# Binder design review: DUF1963 domain-containing protein from Myxococcia

Target sequence: MTLRLADLETAALPELEALFARNQVAPAQPAPFRGKLLRWLGTPGARHPLYRPAEALMFQRLPFGVDFARRRWFWQSPRLGVGHFSASLGPSRWRDTTALRLHYDDRLLPWALRARLYDEVKPLSDDLCLGIGGMDGARGHGDHFFFALYRSA

Starting minibinder: MPKFSGEEKFLLFAAYFLILSNLPPEELERISEGDDEAIEKVDDAFYAVYDILYEEQEKAKNR

The two are predicted to dock like this:
Amino acid sequence: MTLRLADLETAALPELEALFARNQVAPAQPAPFRGKLLRWLGTPGARHPLYRPAEALMFQRLPFGVDFARRRWFWQSPRLGVGHFSASLGPSRWRDTTALRLHYDDRLLPWALRARLYDEVKPLSDDLCLGIGGMDGARGHGDHFFFALYRSA
Amino acid sequence: MPKFSGEEKFLLFAAYFLILSNLPPEELERISEGDDEAIEKVDDAFYAVYDILYEEQEKAKNR
Repeated sequence: MTLRLADLETAALPELEALFARNQVAPAQPAPFRGKLLRWLGTPGARHPLYRPAEALMFQRLPFGVDFARRRWFWQSPRLGVGHFSASLGPSRWRDTTALRLHYDDRLLPWALRARLYDEVKPLSDDLCLGIGGMDGARGHGDHFFFALYRSA
Repeated sequence: MPKFSGEEKFLLFAAYFLILSNLPPEELERISEGDDEAIEKVDDAFYAVYDILYEEQEKAKNR
């Protein structure tokens, strides 16, 4: 059975959690993947007047991605890297599982994001990964989001 | 750096993505090549939003 982006887009939150909790961790293909934000994990009741416009922006199809060969996240094209990351396999900060951990301490990023932007990726197939992203949040379901990384074979 | 809530962190992510969305490809290329001026321009725009959230947080403490 081969999962596709649409399966992640329609999955309920418990299904996404189960996929991320899998014990198996395969290496990510050394290739560019397009990104899609799936689900915001922590919003206790938004009152800020900018929250609704921000939500509308974040959940449209944005032209971002992650290139595991160049170890850069990018905007529009894999050649247009906007931040380098280092990747390591290890225990997840946020769940009781192993994941590919991406640290973005890079001068191309605004300094408030540099040491704090952090992603965890669980490759599901050669062409699809599930991720949890955010800033330096606490364990659990805090202020993070699920995202997908996908590519055409 | 002040402690922002999850909502404020989400707004900061959105601000960053909005800034990138409004950059022409030539500016993205300058950033990818490490051009200090292009990087600083994004940093300045991001901090304009950061400062708004920080000032709002400070005003809330004084109420």

Every structure and outcome here reflects a prediction model's view of the interface, and none was measured in a lab.

## The first two helices and their flanks

When Phe13Met+Ile31Phe was modeled in step 1, the complex was stabilized, and this variant became the parent sequence. In helix 1, Met13 kept the target's Leu117, Met135 and Phe145 as neighbors and traded Gly134 for Trp40. In helix 2, Ile31 had only grazed the target, whereas Phe31 rested against its Val82 and Leu108. The binder's Ser32 gained a backbone hydrogen bond to the target's Gly81, while Leu20 lost one to the target's Trp75. Flexible methionine and the larger ring may each have fitted better, but their contributions were not separated.

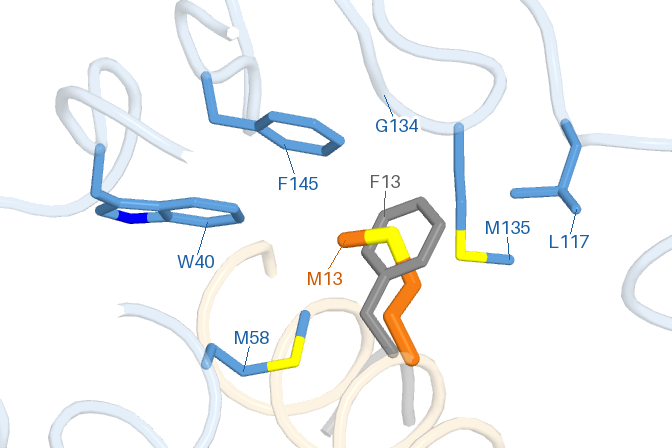
Phe13Met, with the old side chain in gray, the new one in orange, and target residues including Trp40, Leu117, Met135 and Phe145 in blue. Each close-up shows one of several predicted models, with close polar atoms joined by dashes; the text follows the consensus of the predictions, so the two can differ.

With Met1Glu introduced in step 2, the predicted verdict for binding was no change. The binder's N-terminal methionine had brushed the target's Trp111; glutamate lay against it and formed a salt bridge with the target's Arg116. An ion pair on a mobile chain end probably gained little over contact with water.

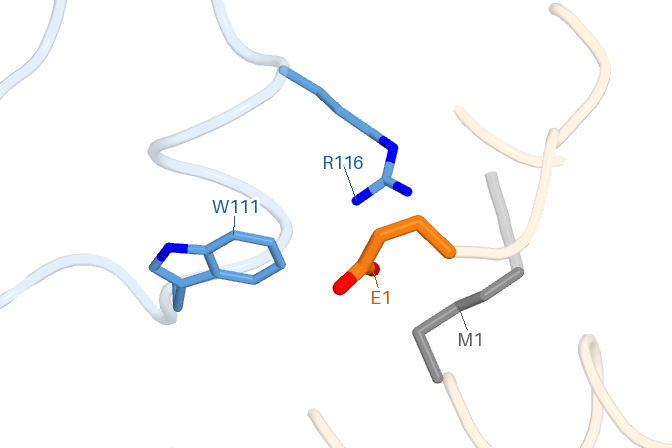
Met1Glu beside the target's Trp111 and Arg116.

In step 3, the Phe17Tyr variant's affinity was estimated to be close to that of the parent sequence. Both rings sat in helix 1 against the target's Met58, Leu62, Trp73 and Trp75. The added hydroxyl was apparently accommodated without finding a useful partner.

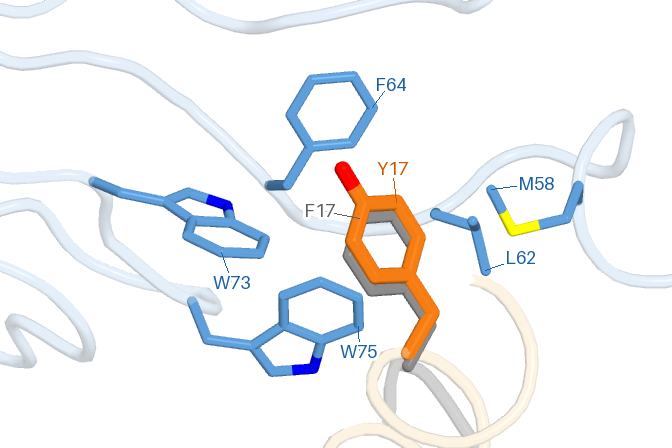
Phe17Tyr among the target's Met58, Leu62, Phe64, Trp73 and Trp75.

The Leu11Phe+Gly34Asn form in step 4 was predicted to grip the target about as tightly as the parent sequence. In helix 1, Phe11 met the target's Ala54 in place of His48 and Leu50, and the binder's Glu7 lost its hydrogen bonds to the target's Arg47 and His48 backbone. In the loop after helix 2, Asn34 hydrogen-bonded to the target's Arg107, as the glycine backbone had. Contacts shifted without a net benefit.

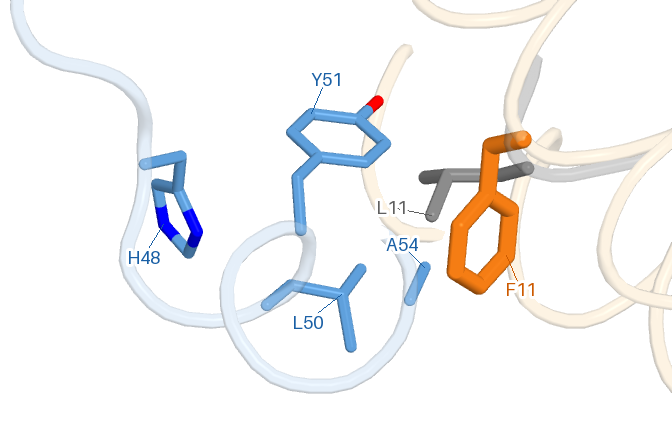
Leu11Phe near the target's His48, Leu50, Tyr51 and Ala54.

In step 5, Phe31Ser yielded a binder expected to hold the target less firmly. The ring had covered the target's Val82 and Leu108, while small, polar serine scarcely reached Leu108. This isolated change suggested that hydrophobic bulk at position 31 supported the interface.

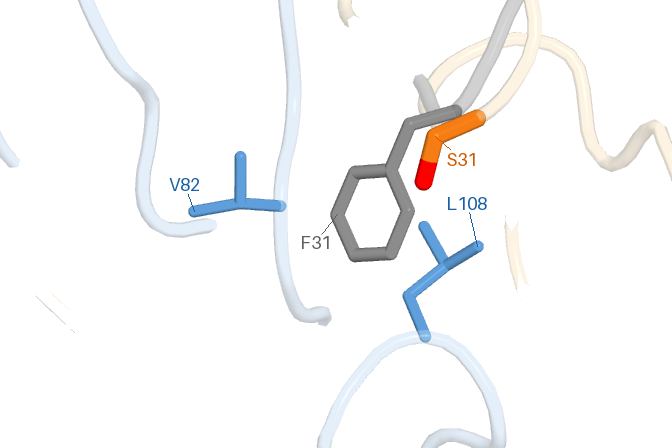
Phe31Ser opposite the target's Val82 and Leu108.

Modeling Tyr16Phe in step 6 stabilized the complex, and the change joined the parent sequence. This helix 1 residue touched the target's Trp73, Leu109, Pro110 and Leu113 both before and after, so the contacts alone did not explain the gain. Plausibly, tyrosine's hydroxyl had been shielded from water among these nonpolar groups without a compensating hydrogen bond.

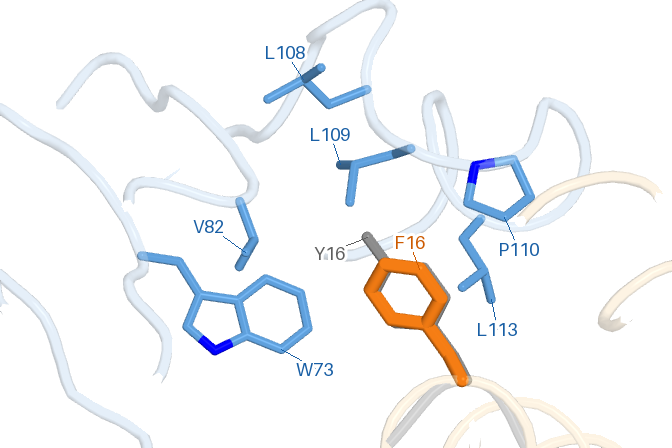
Tyr16Phe with the target's Trp73, Leu109, Pro110 and Leu113.

## Around the edges of the binding face

Once Leu11Phe+Leu28Asn was introduced in step 7, the predicted verdict was severe impairment. Leu28 in helix 2 had lain against the target's Trp75, Gln76 and Leu80, but polar Asn28 made only glancing contact with Trp75 and Leu80. Phe11 left the target's His48 for Tyr51 and Ala54 while keeping Leu50, and the binder's Phe16 lost the target's Trp73. Since Leu11Phe had been tolerated in step 4, losing Leu28 was the likelier cause, though it was not tested alone.

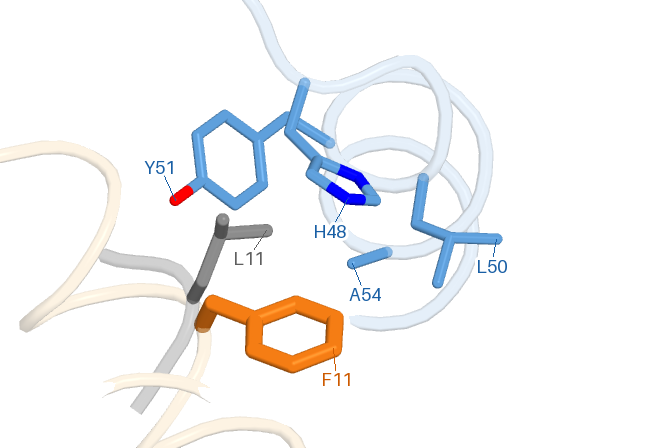
Leu11Phe alongside the target's His48, Leu50, Tyr51 and Ala54.

The estimated affinity of Glu7Leu+Tyr47Phe, in step 8, stayed near that of the parent sequence. At the start of helix 1, leucine gave up glutamate's hydrogen bond to the target's His48 backbone but added contact with its Trp40 and Gly45. In helix 3, Phe47 lost tyrosine's hydrogen bonds to the target's Trp111 and Ala112 backbone while still lying against that stretch. Nonpolar contact may have compensated, or those bonds may have contributed little.

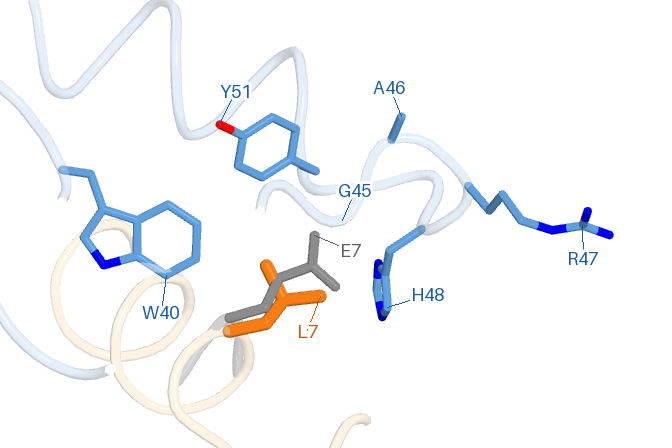
Glu7Leu near the target's Trp40, Gly45, His48 and Tyr51.

In step 9, the Leu18Ala form held the target about as tightly in the model. Even alanine reached the target's Leu57, the leucine's only partner, so a large side chain seemed unnecessary at this point on helix 1.

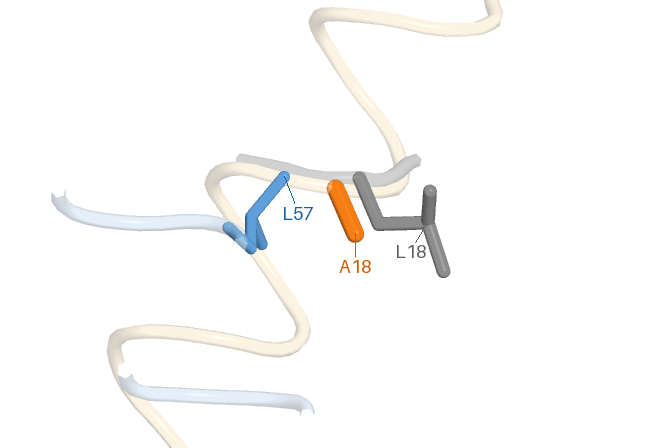
Leu18Ala next to the target's Leu57.

Ile39Val, in step 10, gave a binder whose computed grip was about as firm as before. Isoleucine in helix 3 had leaned on the target's Leu108, and the shorter valine only skimmed Leu108 and Arg107. That contact appeared to be a minor one.

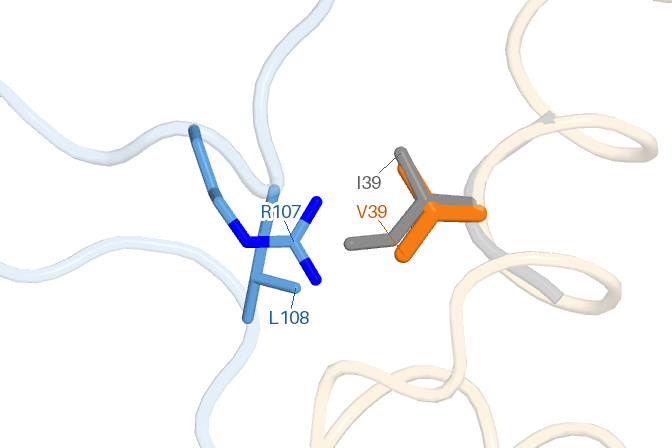
Ile39Val facing the target's Arg107 and Leu108.

## The Pro110 patch and the start of helix 1

When Phe16Tyr+Phe31Ile was modeled in step 11, the complex was destabilized. These reversions left Met13 as the only difference from the starting design. Tyr16 returned a hydroxyl to the same nonpolar surroundings, Ile31 largely lost contact with the target's Val82 and Leu108, and the binder's Ser32 lost its hydrogen bond to the target's Gly81. The result agreed with steps 5 and 6, but did not show how much each reversion cost.

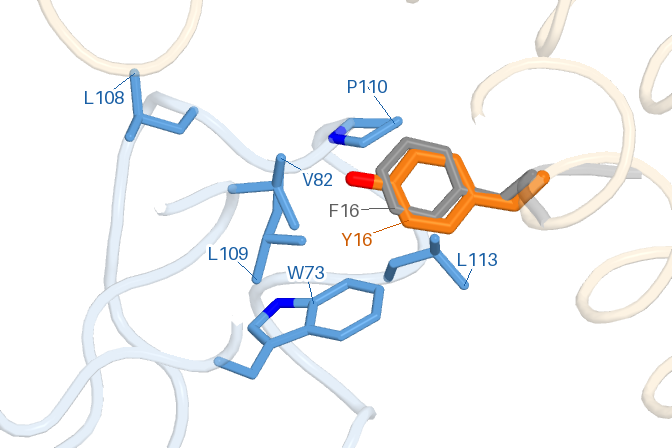
Phe16Tyr amid the target's Trp73, Leu109, Pro110 and Leu113.

For Phe16Leu in step 12, the predicted verdict was essentially no change. Leucine lost the target's Leu109 but kept Trp73, Pro110 and Leu113. Taken with the tyrosine result, this suggested that position 16 benefited from a fully nonpolar side chain, with or without a ring.

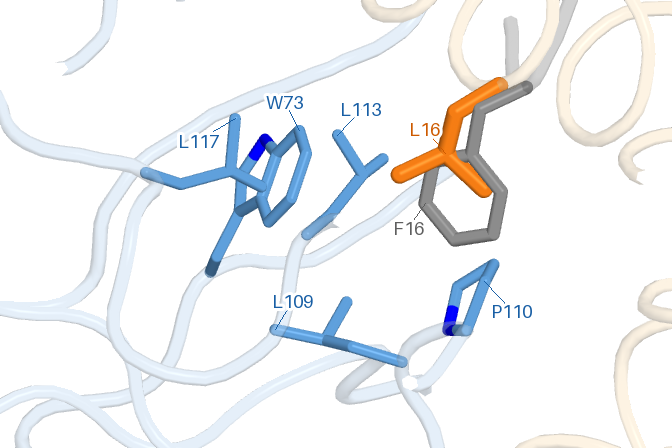
Phe16Leu against the target's Trp73, Leu109, Pro110 and Leu113.

In step 13, Gly6Ser had an estimated affinity similar to that of the parent sequence. Glycine, early in helix 1, had been in faint contact with the target's Trp40, Gly142 and Asp143. Serine approached the target's Thr43, His141 and His144 just as lightly, so neither seemed to contribute much.

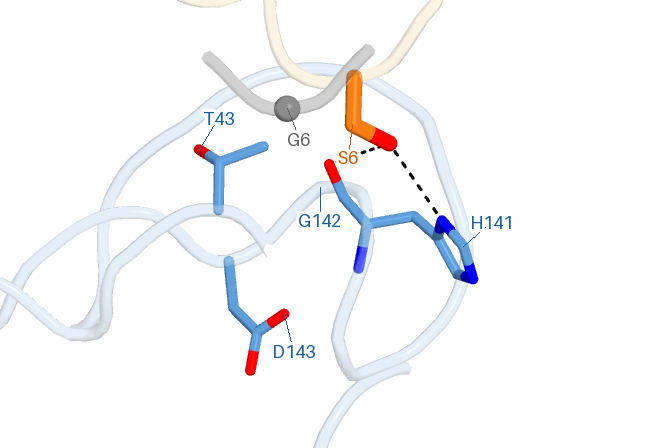
Gly6Ser near the target's Thr43, His141, Gly142 and Asp143.

The Asp36Asn+Phe46Trp form in step 14 was expected to bind about as tightly as the parent sequence. Both changes lay in helix 3. Asn36 replaced a salt bridge to the target's Arg107 with a hydrogen bond, and Trp46 covered the target's Pro110, Ala112 and Leu113, as phenylalanine had. Barring offsetting effects, the charge was dispensable and the larger ring added nothing.

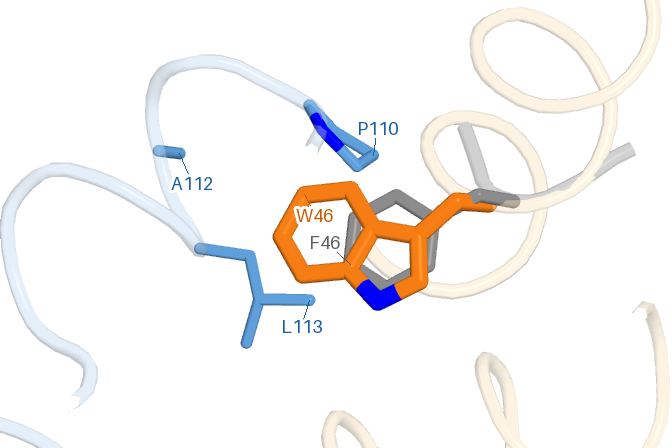
Phe46Trp over the target's Pro110, Ala112 and Leu113.

In step 15, Glu7Lys produced a binder predicted to grip less firmly. Lysine kept the target's Tyr51 and reached Trp40, but lost both the contact with His48 and the hydrogen bond to its backbone. Leucine had given up that bond in step 8 without a net penalty. The likelier problems were therefore leaving His48 altogether or placing a positive charge near the target's Arg47.

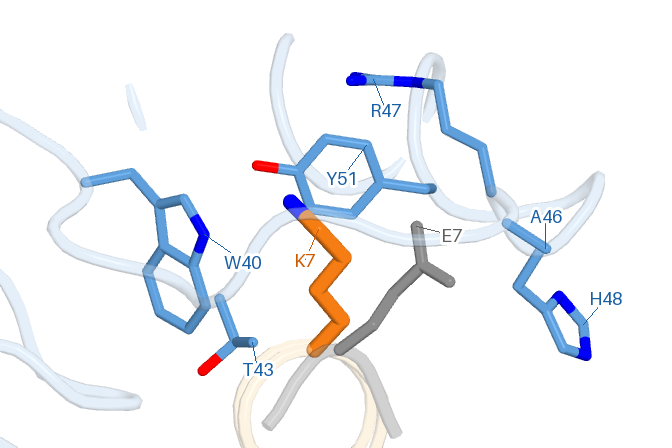
Glu7Lys by the target's Trp40, Arg47, His48 and Tyr51.

## Around the target's Trp75 and its neighbors

Modeling Leu20Ala+Glu56Arg in step 16 strongly destabilized the complex. Leu20, late in helix 1, had nestled against the target's Trp75 and Val82, whereas alanine hardly reached Trp75. In helix 3, Arg56 lost glutamate's hydrogen bond to the target's His48. A gap in the hydrophobic interface was a plausible cause, but the charge reversal could also have contributed.

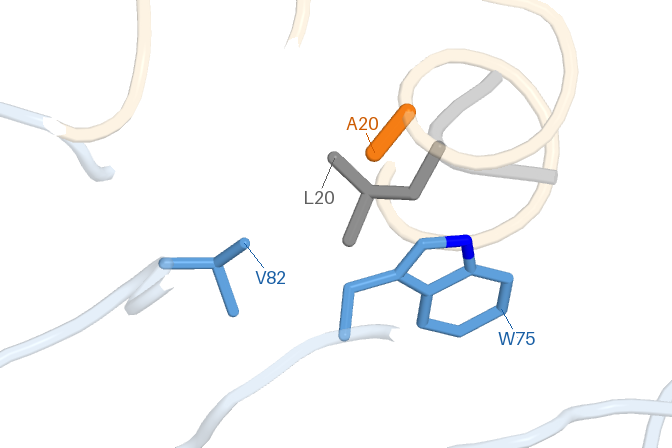
Leu20Ala opposite the target's Trp75 and Val82.

With Leu18Lys+Glu29Asp introduced in step 17, predicted binding was about the same. Lys18 still touched the target's Leu57, presumably through its hydrocarbon stem, with the charge free to face water. In helix 2, the shorter Asp29 lost most of glutamate's contact with the target's Leu80. Both positions behaved like tolerant edge sites.

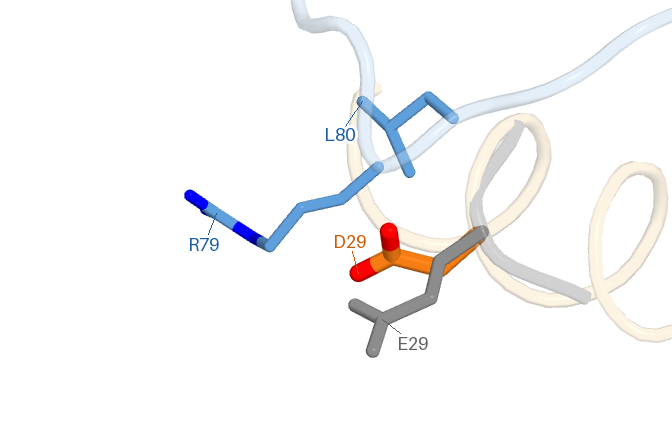
Glu29Asp beside the target's Arg79 and Leu80.

Step 18 revisited Phe17Tyr, now with Phe16 present, and estimated affinity again matched that of the parent sequence. Either ring contacted the target's Met58, Leu62, Phe64, Trp73 and Trp75. A hydroxyl was thus tolerated at position 17 though disfavored at position 16, a difference the contacts did not explain.

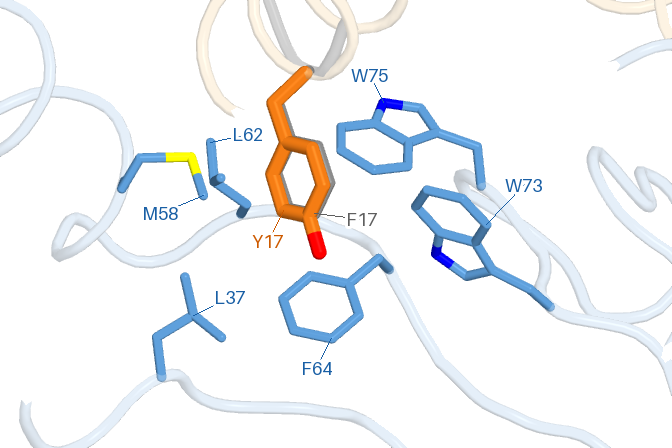
Phe17Tyr surrounded by the target's Met58, Leu62, Phe64, Trp73 and Trp75.

The Leu20Gln+Phe31Tyr form in step 19 was predicted to grip the target far less tightly. Gln20 hydrogen-bonded to the target's Trp75 but lost Val82. Tyr31 kept the target's Val82 and Leu108 and added a hydrogen bond to the Leu108 backbone. The new bonds probably failed to repay the cost of burying polar groups. Neither change was isolated, although both variants that replaced Leu20 fared very poorly.

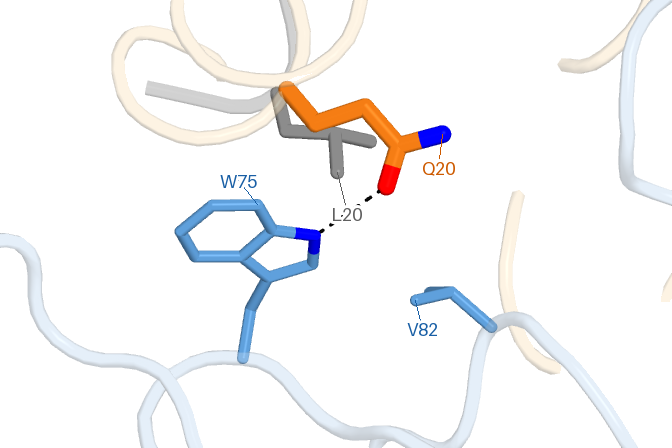
Leu20Gln at the target's Trp75 and Val82.

## What the target favored

The best design came from step 6 and carried Phe13Met+Tyr16Phe+Ile31Phe. It was predicted to bind better than the starting design, with a confidently modeled interface.

Final sequence: MPKFSGEEKFLLMAAFFLILSNLPPEELERFSEGDDEAIEKVDDAFYAVYDILYEEQEKAKNR

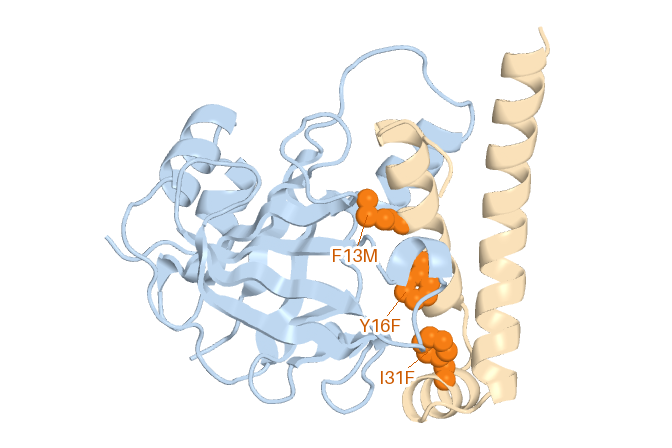
The whole final complex, with the target in pale blue, the binder in pale orange and the side chains that differ from the start as orange spheres.

The predictions favored a continuous nonpolar face on helices 1 and 2. The clearest evidence was for phenylalanine or leucine at binder position 16, against the target's Trp73, Pro110 and Leu113, and for phenylalanine at position 31, over its Val82 and Leu108. Leu20 and Leu28, both against the target's Trp75, looked worth keeping on the evidence of paired changes. Position 17 accepted phenylalanine or tyrosine. Met13 was carried forward without a separate test, and the binder's Phe10, though extensively packed, was never varied.

Binder positions 1, 6, 18, 29 and 39 tolerated the changes tried, as did 36, 46 and 47 in paired changes. Added hydrogen bonds and salt bridges were not enough to improve predicted binding. The predictions argued against tyrosine at 16, lysine at 7 and serine at 31 and, less directly, against small or polar side chains at 20 and 28.